# Mutating a minibinder against a Pseudomonas Clp protease subunit

The target was the ATP-dependent Clp protease proteolytic subunit from Pseudomonas.

Target sequence: MEAFIIFHQSVSDHSVVQLESKAIDLVARGIERLTVVINSGGGSTYAGLGAFHLLRSLPIEVNTHTHSVCGSIAASIYLAGKRRTIAAASAVILHATTYTDGPFAGQQSMFNKVVAEPFRSIAGWGDDLVMRFLSPGENYMWPDEAVELGFAHEVVDLQIPPGAEIHHIA

Starting minibinder sequence: SSEEERAILAELLREFLFFVAYGGTPEEFQNSPFLQYFREHEEEFKEILREEYGSDYFEDILEDYLR

Modelled complex:
Amino acid sequence: MEAFIIFHQSVSDHSVVQLESKAIDLVARGIERLTVVINSGGGSTYAGLGAFHLLRSLPIEVNTHTHSVCGSIAASIYLAGKRRTIAAASAVILHATTYTDGPFAGQQSMFNKVVAEPFRSIAGWGDDLVMRFLSPGENYMWPDEAVELGFAHEVVDLQIPPGAEIHHIA
Amino acid sequence: SSEEERAILAELLREFLFFVAYGGTPEEFQNSPFLQYFREHEEEFKEILREEYGSDYFEDILEDYLR
Repeated sequence: MEAFIIFHQSVSDHSVVQLESKAIDLVARGIERLTVVINSGGGSTYAGLGAFHLLRSLPIEVNTHTHSVCGSIAASIYLAGKRRTIAAASAVILHATTYTDGPFAGQQSMFNKVVAEPFRSIAGWGDDLVMRFLSPGENYMWPDEAVELGFAHEVVDLQIPPGAEIHHIA
Repeated sequence: SSEEERAILAELLREFLFFVAYGGTPEEFQNSPFLQYFREHEEEFKEILREEYGSDYFEDILEDYLR
């Protein structure tokens, strides 16, 4: 009993509620393995971290895959996967969180410490990797590198079995 | 307005508390662009801490980081 959720939208309160609600419904219906396929450039840090924690709390196997772009806070959602896979023709795009307004608009936010935690606890990153990737600008991590650095487990194309239950969030 | 200013201070304070909770050090903060602003508004931050958190613990932490 396996299901797939294709998350192809920016990370927002709305899109995360859709993701979480669908995942909870699938668990209630007896799904034992869920793969969340992420194609997203990111968005709201609070919403994304919420999704990360909710997916890890589910009483089923939750895996993640990305096969186009996995950016910003969407990478934190990706890190919720027990098994994490990435397609060869894809990219992970990371940066520091920044303030959008107020006296420090444009500055790296103090919340970047919180955003970095899944990279430390799940991918095993130390200060050098966090500083390299969660810093100002656009920091690209390619598929082979993502596996080498513990972000992904394997470079592989997604395989959806015939008759698999598939849900889109777009 | 003073309500808008308080909201900005409350947000920065909350982010500061997260920074501390997630391993941000006094040295790191004291070398950051936030230090002077937090020192300038220290009493306002303390007032927010008393109103919203009701604990001397957070006031002690703030004082340590602003030293």

All structures and outcomes described here were computed predictions, not experimental measurements.

## The helices facing target Y99 to E117

The first variant combined F19Q and Y22D in binder helix 1 with Y37W in helix 3, and it lost heavily to the starting design on predicted affinity. Originally, F19 lay against target M110 and K113, Y22 against target K113, V114 and E117, and Y37 against target P103 and F104. The variant could not be placed reliably. Replacing two rings with polar groups, including an acid near target E117, may have been costly, but no mutation could be blamed individually.

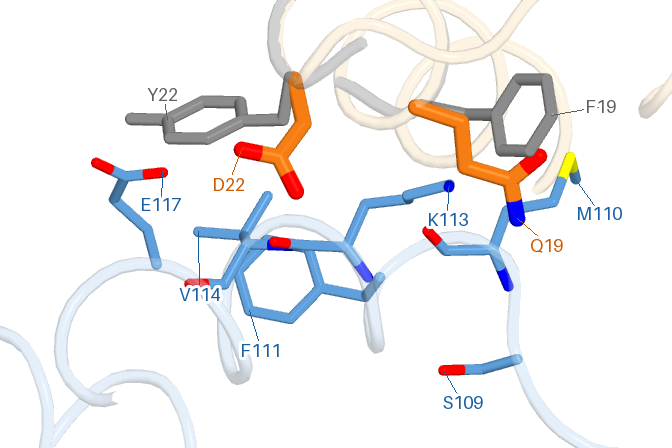
F19Q and Y22D laid onto the starting pose near target M110, K113, V114 and E117, with old side chains gray, new ones orange and target residues blue. Throughout, dashed lines are the polar contacts of just the one model drawn; some don't hold up in repeat predictions, and the text doesn't count them.

With E15K in helix 1, the predicted interaction was severely undermined. Binder E15 had hydrogen-bonded to target Y99 and rested against both Y99 and M110; the lysine variant had no dependable bound structure. A carboxylate can accept a hydrogen bond from a tyrosine hydroxyl, whereas lysine's charged amine cannot, which plausibly explained the loss.

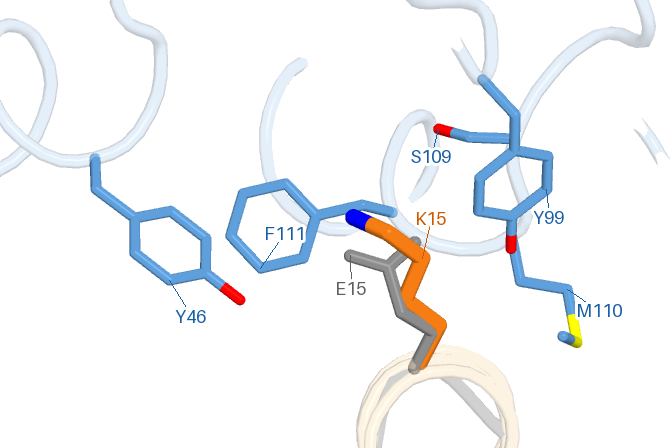
E15K laid onto the starting pose near target Y46, Y99 and M110.

The prediction for Y37F in helix 3 placed it level with the starting design, which was retained. Phenylalanine met target P103 and F104 just as tyrosine had. Since the two differ only by a hydroxyl, the ring appeared to be the useful part.

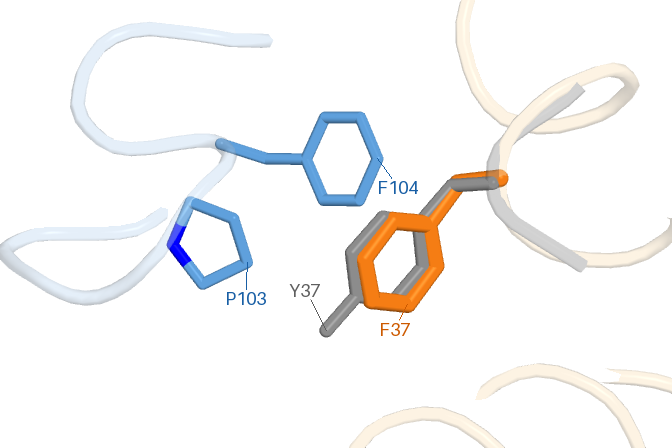
Y37F beside target P103 and F104.

## Around target M110 and K113

The F29L variant, altered in helix 2, was predicted to perform far worse than the best design so far. Binder F29 had touched target M110, and with leucine the binding arrangement became uncertain. Methionine's polarizable sulfur pairs well with aromatic rings, and the smaller leucine may have filled this space poorly.

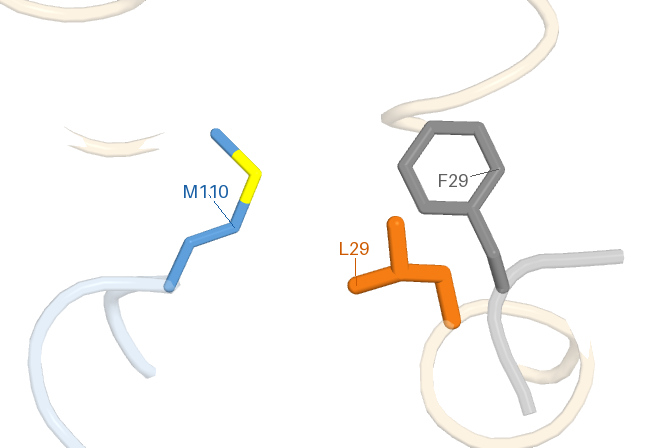
F29L beside target M110.

What F34L in helix 3 did to predicted binding was reduce it sharply. Binder F34 had nestled among target Y99, F104 and M110, while the variant yielded no trustworthy complex. Leucine is also hydrophobic, so the result suggested that spanning these residues took the breadth and flat shape of a phenyl ring.

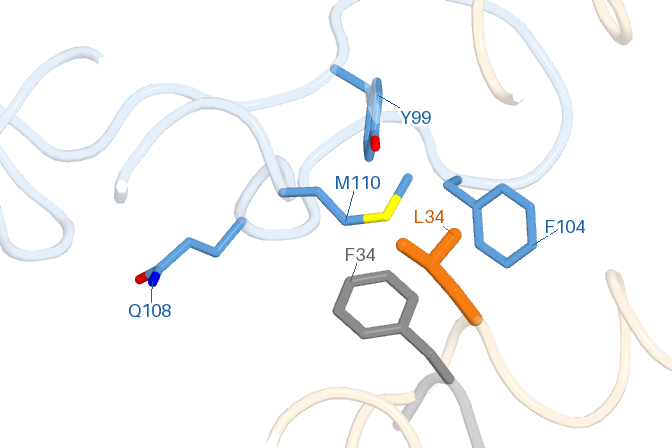
F34L among target Y99, F104, Q108 and M110.

Against the best design so far, the F19L variant lost on predicted affinity, though less heavily than the preceding leucine variants. The helix 1 ring had covered target M110 and K113, and leucine's contacts could not be established. A ring can lie along lysine's hydrocarbon stem as well as against methionine, and leucine probably offered less surface for both.

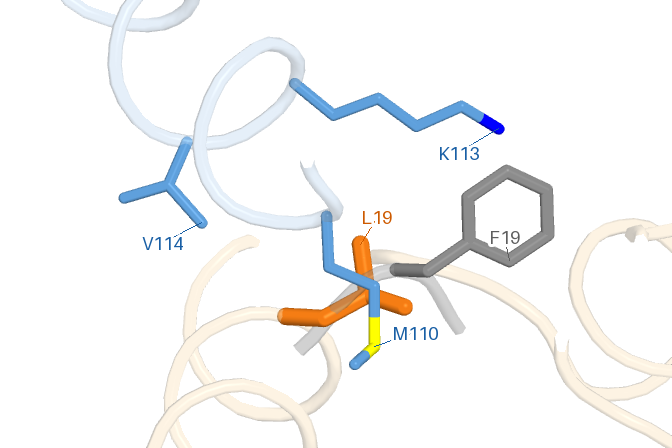
F19L near target M110, K113 and V114.

Owing to E28T in helix 2, the modelled interaction was badly weakened. Binder E28 had formed a salt bridge with target K113, which short, neutral threonine cannot reproduce, and no reliable placement emerged. Losing the charge pair was one possible cause; another was that threonine, branched close to the backbone, suits helices poorly.

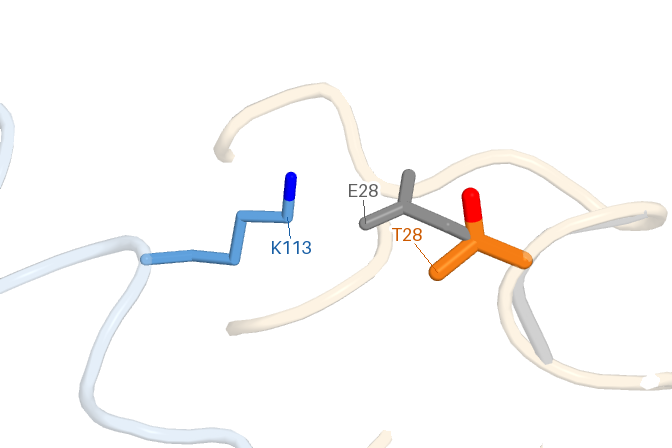
E28T laid onto the starting pose beside target K113.

## Target Y99 and its neighbours

Modelling E11W in helix 1 together with F34V and Y37K in helix 3 placed the variant far below the best design so far. Binder E11 had made no steady contact, but F34 and Y37 had between them covered target Y99, P103, F104 and M110. The new contacts were unresolved. Removing both rings seemed a likely cause, in keeping with F34L, although the three effects could not be separated.

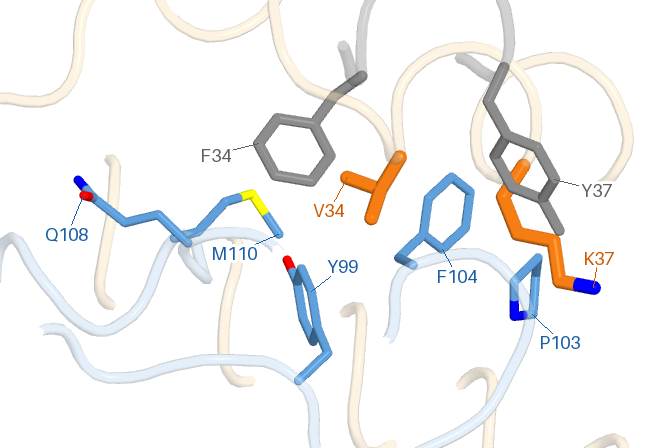
F34V and Y37K near target Y99, P103, F104 and M110.

The E15D variant in helix 1 was predicted to perform better than the starting design and became the best design so far. Aspartate preserved the hydrogen bond to target Y99 and the packing against Y99 and M110, so the contacts alone did not explain the gain. Being one methylene shorter, it may have held the same carboxylate in place with less flexibility to surrender.

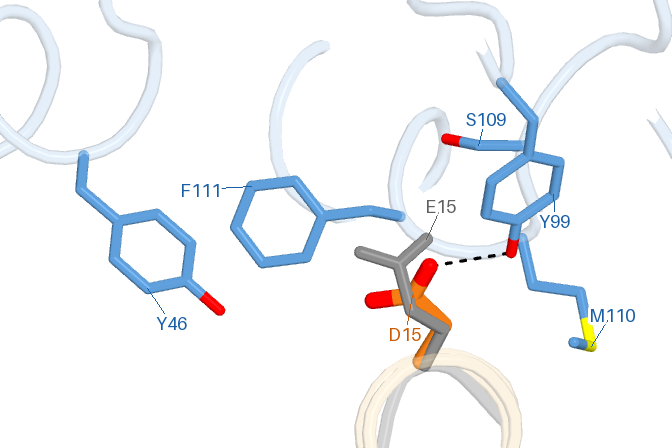
E15D near target Y46, Y99 and M110.

The effect of adding F29W in helix 2 to the E15D design was to reduce predicted binding. Tryptophan still reached target M110, but binder L12 gained contact with that methionine while binder F19 lost it. The larger ring apparently disturbed the surrounding packing. Together with F29L, this suggested that phenylalanine was about the size the space allowed.

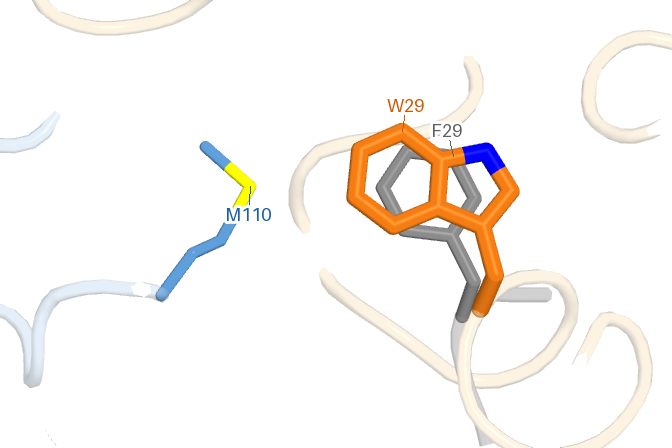
F29W beside target M110.

## From the target's D101 loop to its V114 helix

A variant carrying A7R and F19W in helix 1 and F58K in helix 4 won on predicted affinity, and all three joined E15D in the best design so far. Where A7 had lacked a steady partner, R7 formed a salt bridge with target D101. W19 kept the contacts with target M110 and K113, and binder position 58 had no lasting target contact before or after.

The new charge pair and the broader ring were both plausible contributors, but neither was tested alone. The gain came even though binder E4 now sat near the like-charged target D101 and binder E28 lost its salt bridge to target K113. That bridge was evidently dispensable here, so it may not have been the whole explanation for E28T.

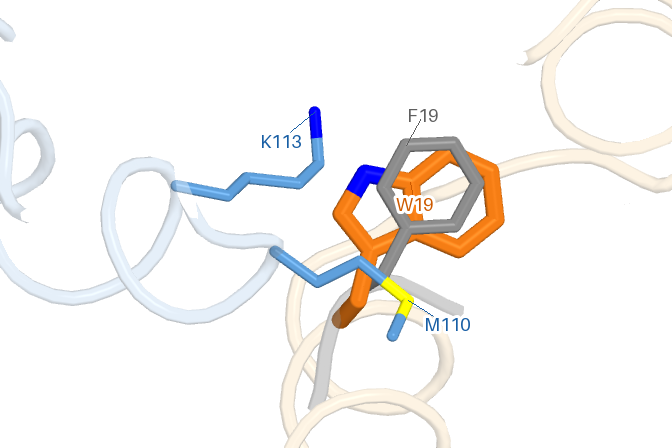
F19W beside target M110 and K113.

With L35Y in helix 3, the predicted interaction was essentially undisturbed, and the mutation was not kept. Neither side chain engaged the target steadily. Although next to binder F34 in sequence, this position probably faced elsewhere, since each step along a helix turns a side chain by about 100 degrees.

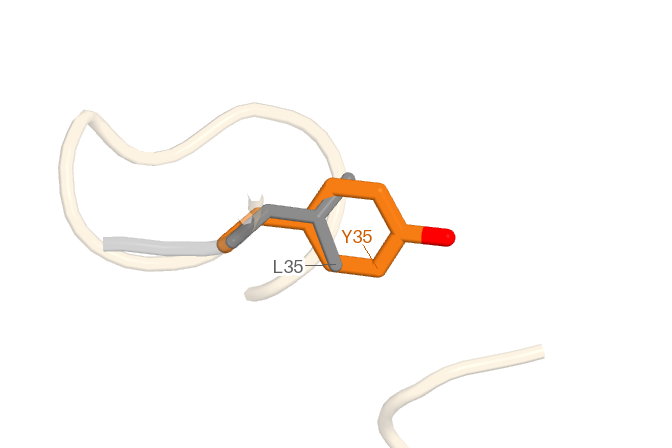
L35Y, with no target residue close enough to be drawn.

The prediction for F16N and F18S in helix 1 plus F34W in helix 3 put the variant far below the best design so far. Binder F16 had leaned on target M110, F18 on target F111 and V114, and F34 on target Y99, F104 and M110. No convincing complex remained. The small polar replacements may have stripped away hydrophobic packing, and tryptophan may have crowded its site, but their separate effects were unknown.

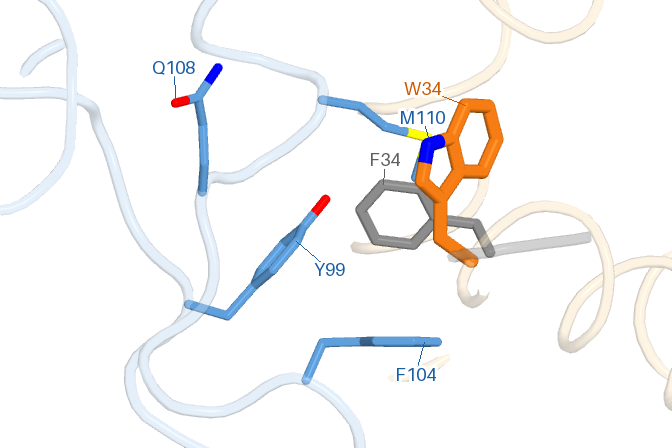
F34W laid onto the earlier design's pose among target Y99, F104, Q108 and M110.

The D15L variant in helix 1 performed far worse in the predictions than the best design so far. Aspartate had hydrogen-bonded to target Y99 while touching Y99 and M110; with leucine, the binder's position was unclear. Leucine resembles aspartate in shape, but its side chain cannot hydrogen-bond. Alongside E15K and E15D, this pointed to a preference for a carboxylate.

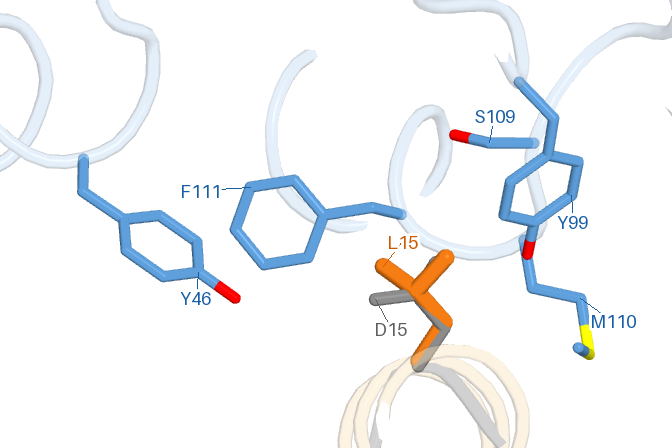
D15L laid onto the earlier design's pose near target Y46, Y99 and M110.

What I8R in helix 1 did to computed binding was reduce it. Binder I8, which had touched target P103 at the start, now rested on target G102. Arginine did likewise, gaining no salt bridge to nearby D101, while binder F34 picked up a contact with target Q107. These contacts did not explain the loss, though a compact hydrophobic group may have fitted better against glycine's exposed backbone.

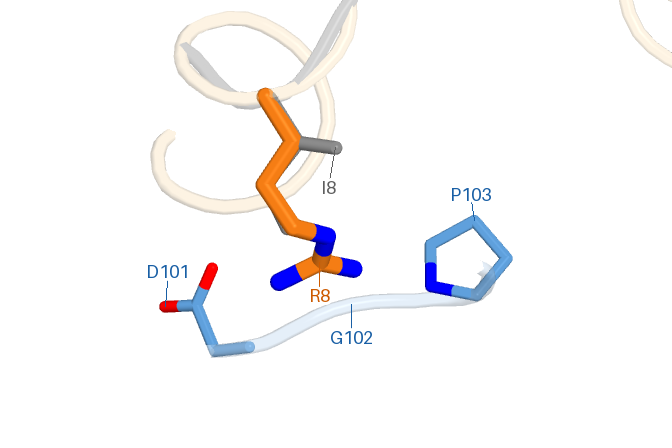
I8R beside target D101, G102 and P103.

## The surface near target Y46, F111 and E117

Against the best design so far, the F18M variant in helix 1 tied on predicted affinity and was not carried forward. Methionine maintained phenylalanine's contacts with target F111 and V114. This patch seemed to need a sizeable hydrophobic partner without requiring a ring.

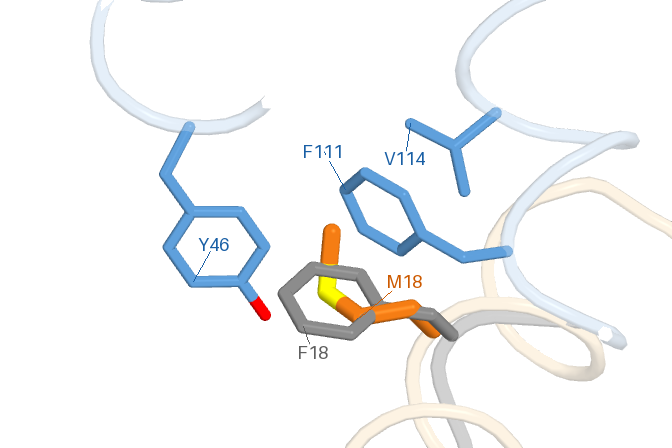
F18M near target Y46, F111 and V114.

With R14K and Y22K in helix 1 and G24L in the following loop, the modelled interaction was greatly undermined. Binder R14 had hydrogen-bonded to and lain against target Y46, Y22 had covered target K113, V114 and E117, and G24 had only grazed target K113. The variant could not be positioned with confidence. Weaker pairing with target Y46, repulsion from target K113 and loss of glycine's backbone freedom were all possible, inseparable causes.

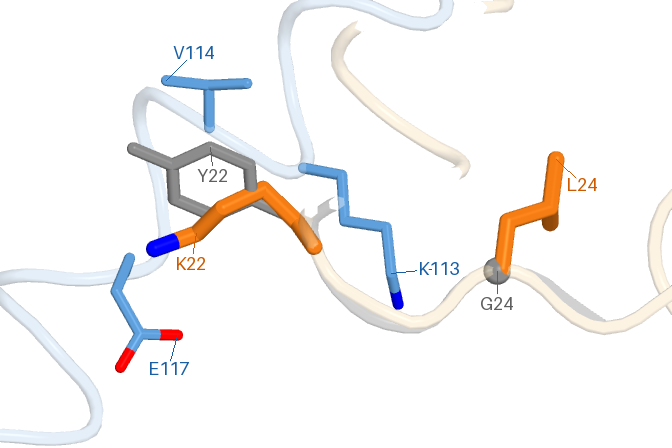
Y22K and G24L laid onto the earlier design's pose near target K113, V114 and E117.

## The whole interface

The best design overall carried A7R, E15D, F19W and F58K. It was predicted to bind far better than the starting design, with a confidently modelled interface.

Final sequence: SSEEERRILAELLRDFLFWVAYGGTPEEFQNSPFLQYFREHEEEFKEILREEYGSDYKEDILEDYLR

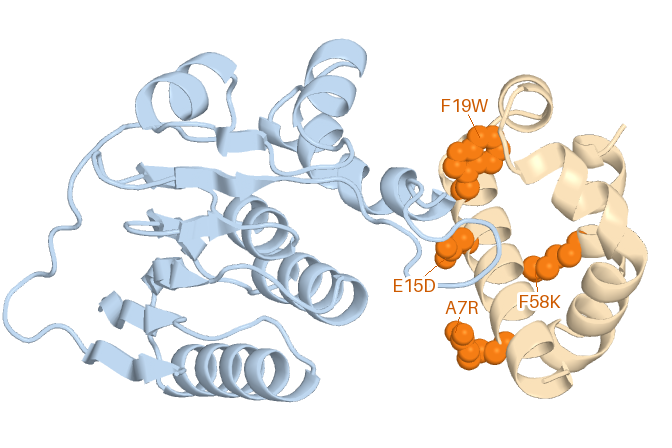
The final complex, with the target pale blue, the binder pale orange and the side chains changed by A7R, E15D, F19W and F58K as orange spheres.

The predictions favored an aromatic cluster around target M110, supplied by binder F16, W19, F34 and F38. Leucine was a poor substitute at positions 19 and 34. Phenylalanine also beat both leucine and tryptophan at position 29, although F29 was not among the final contacts. On the flanks, binder position 37 accepted tyrosine or phenylalanine against target P103 and F104, and position 18 accepted phenylalanine or methionine against target F111 and V114.

The clearest polar preference was an acid at binder position 15, ideally aspartate, facing target Y99. The favored design also set R7 against target D101, R14 against target Y46 and Y22 along the target's helix, though these positions were never changed alone. The predictions argued against lysine or leucine at binder position 15, arginine at 8, threonine at 28, and combinations that traded interface rings for polar or charged side chains.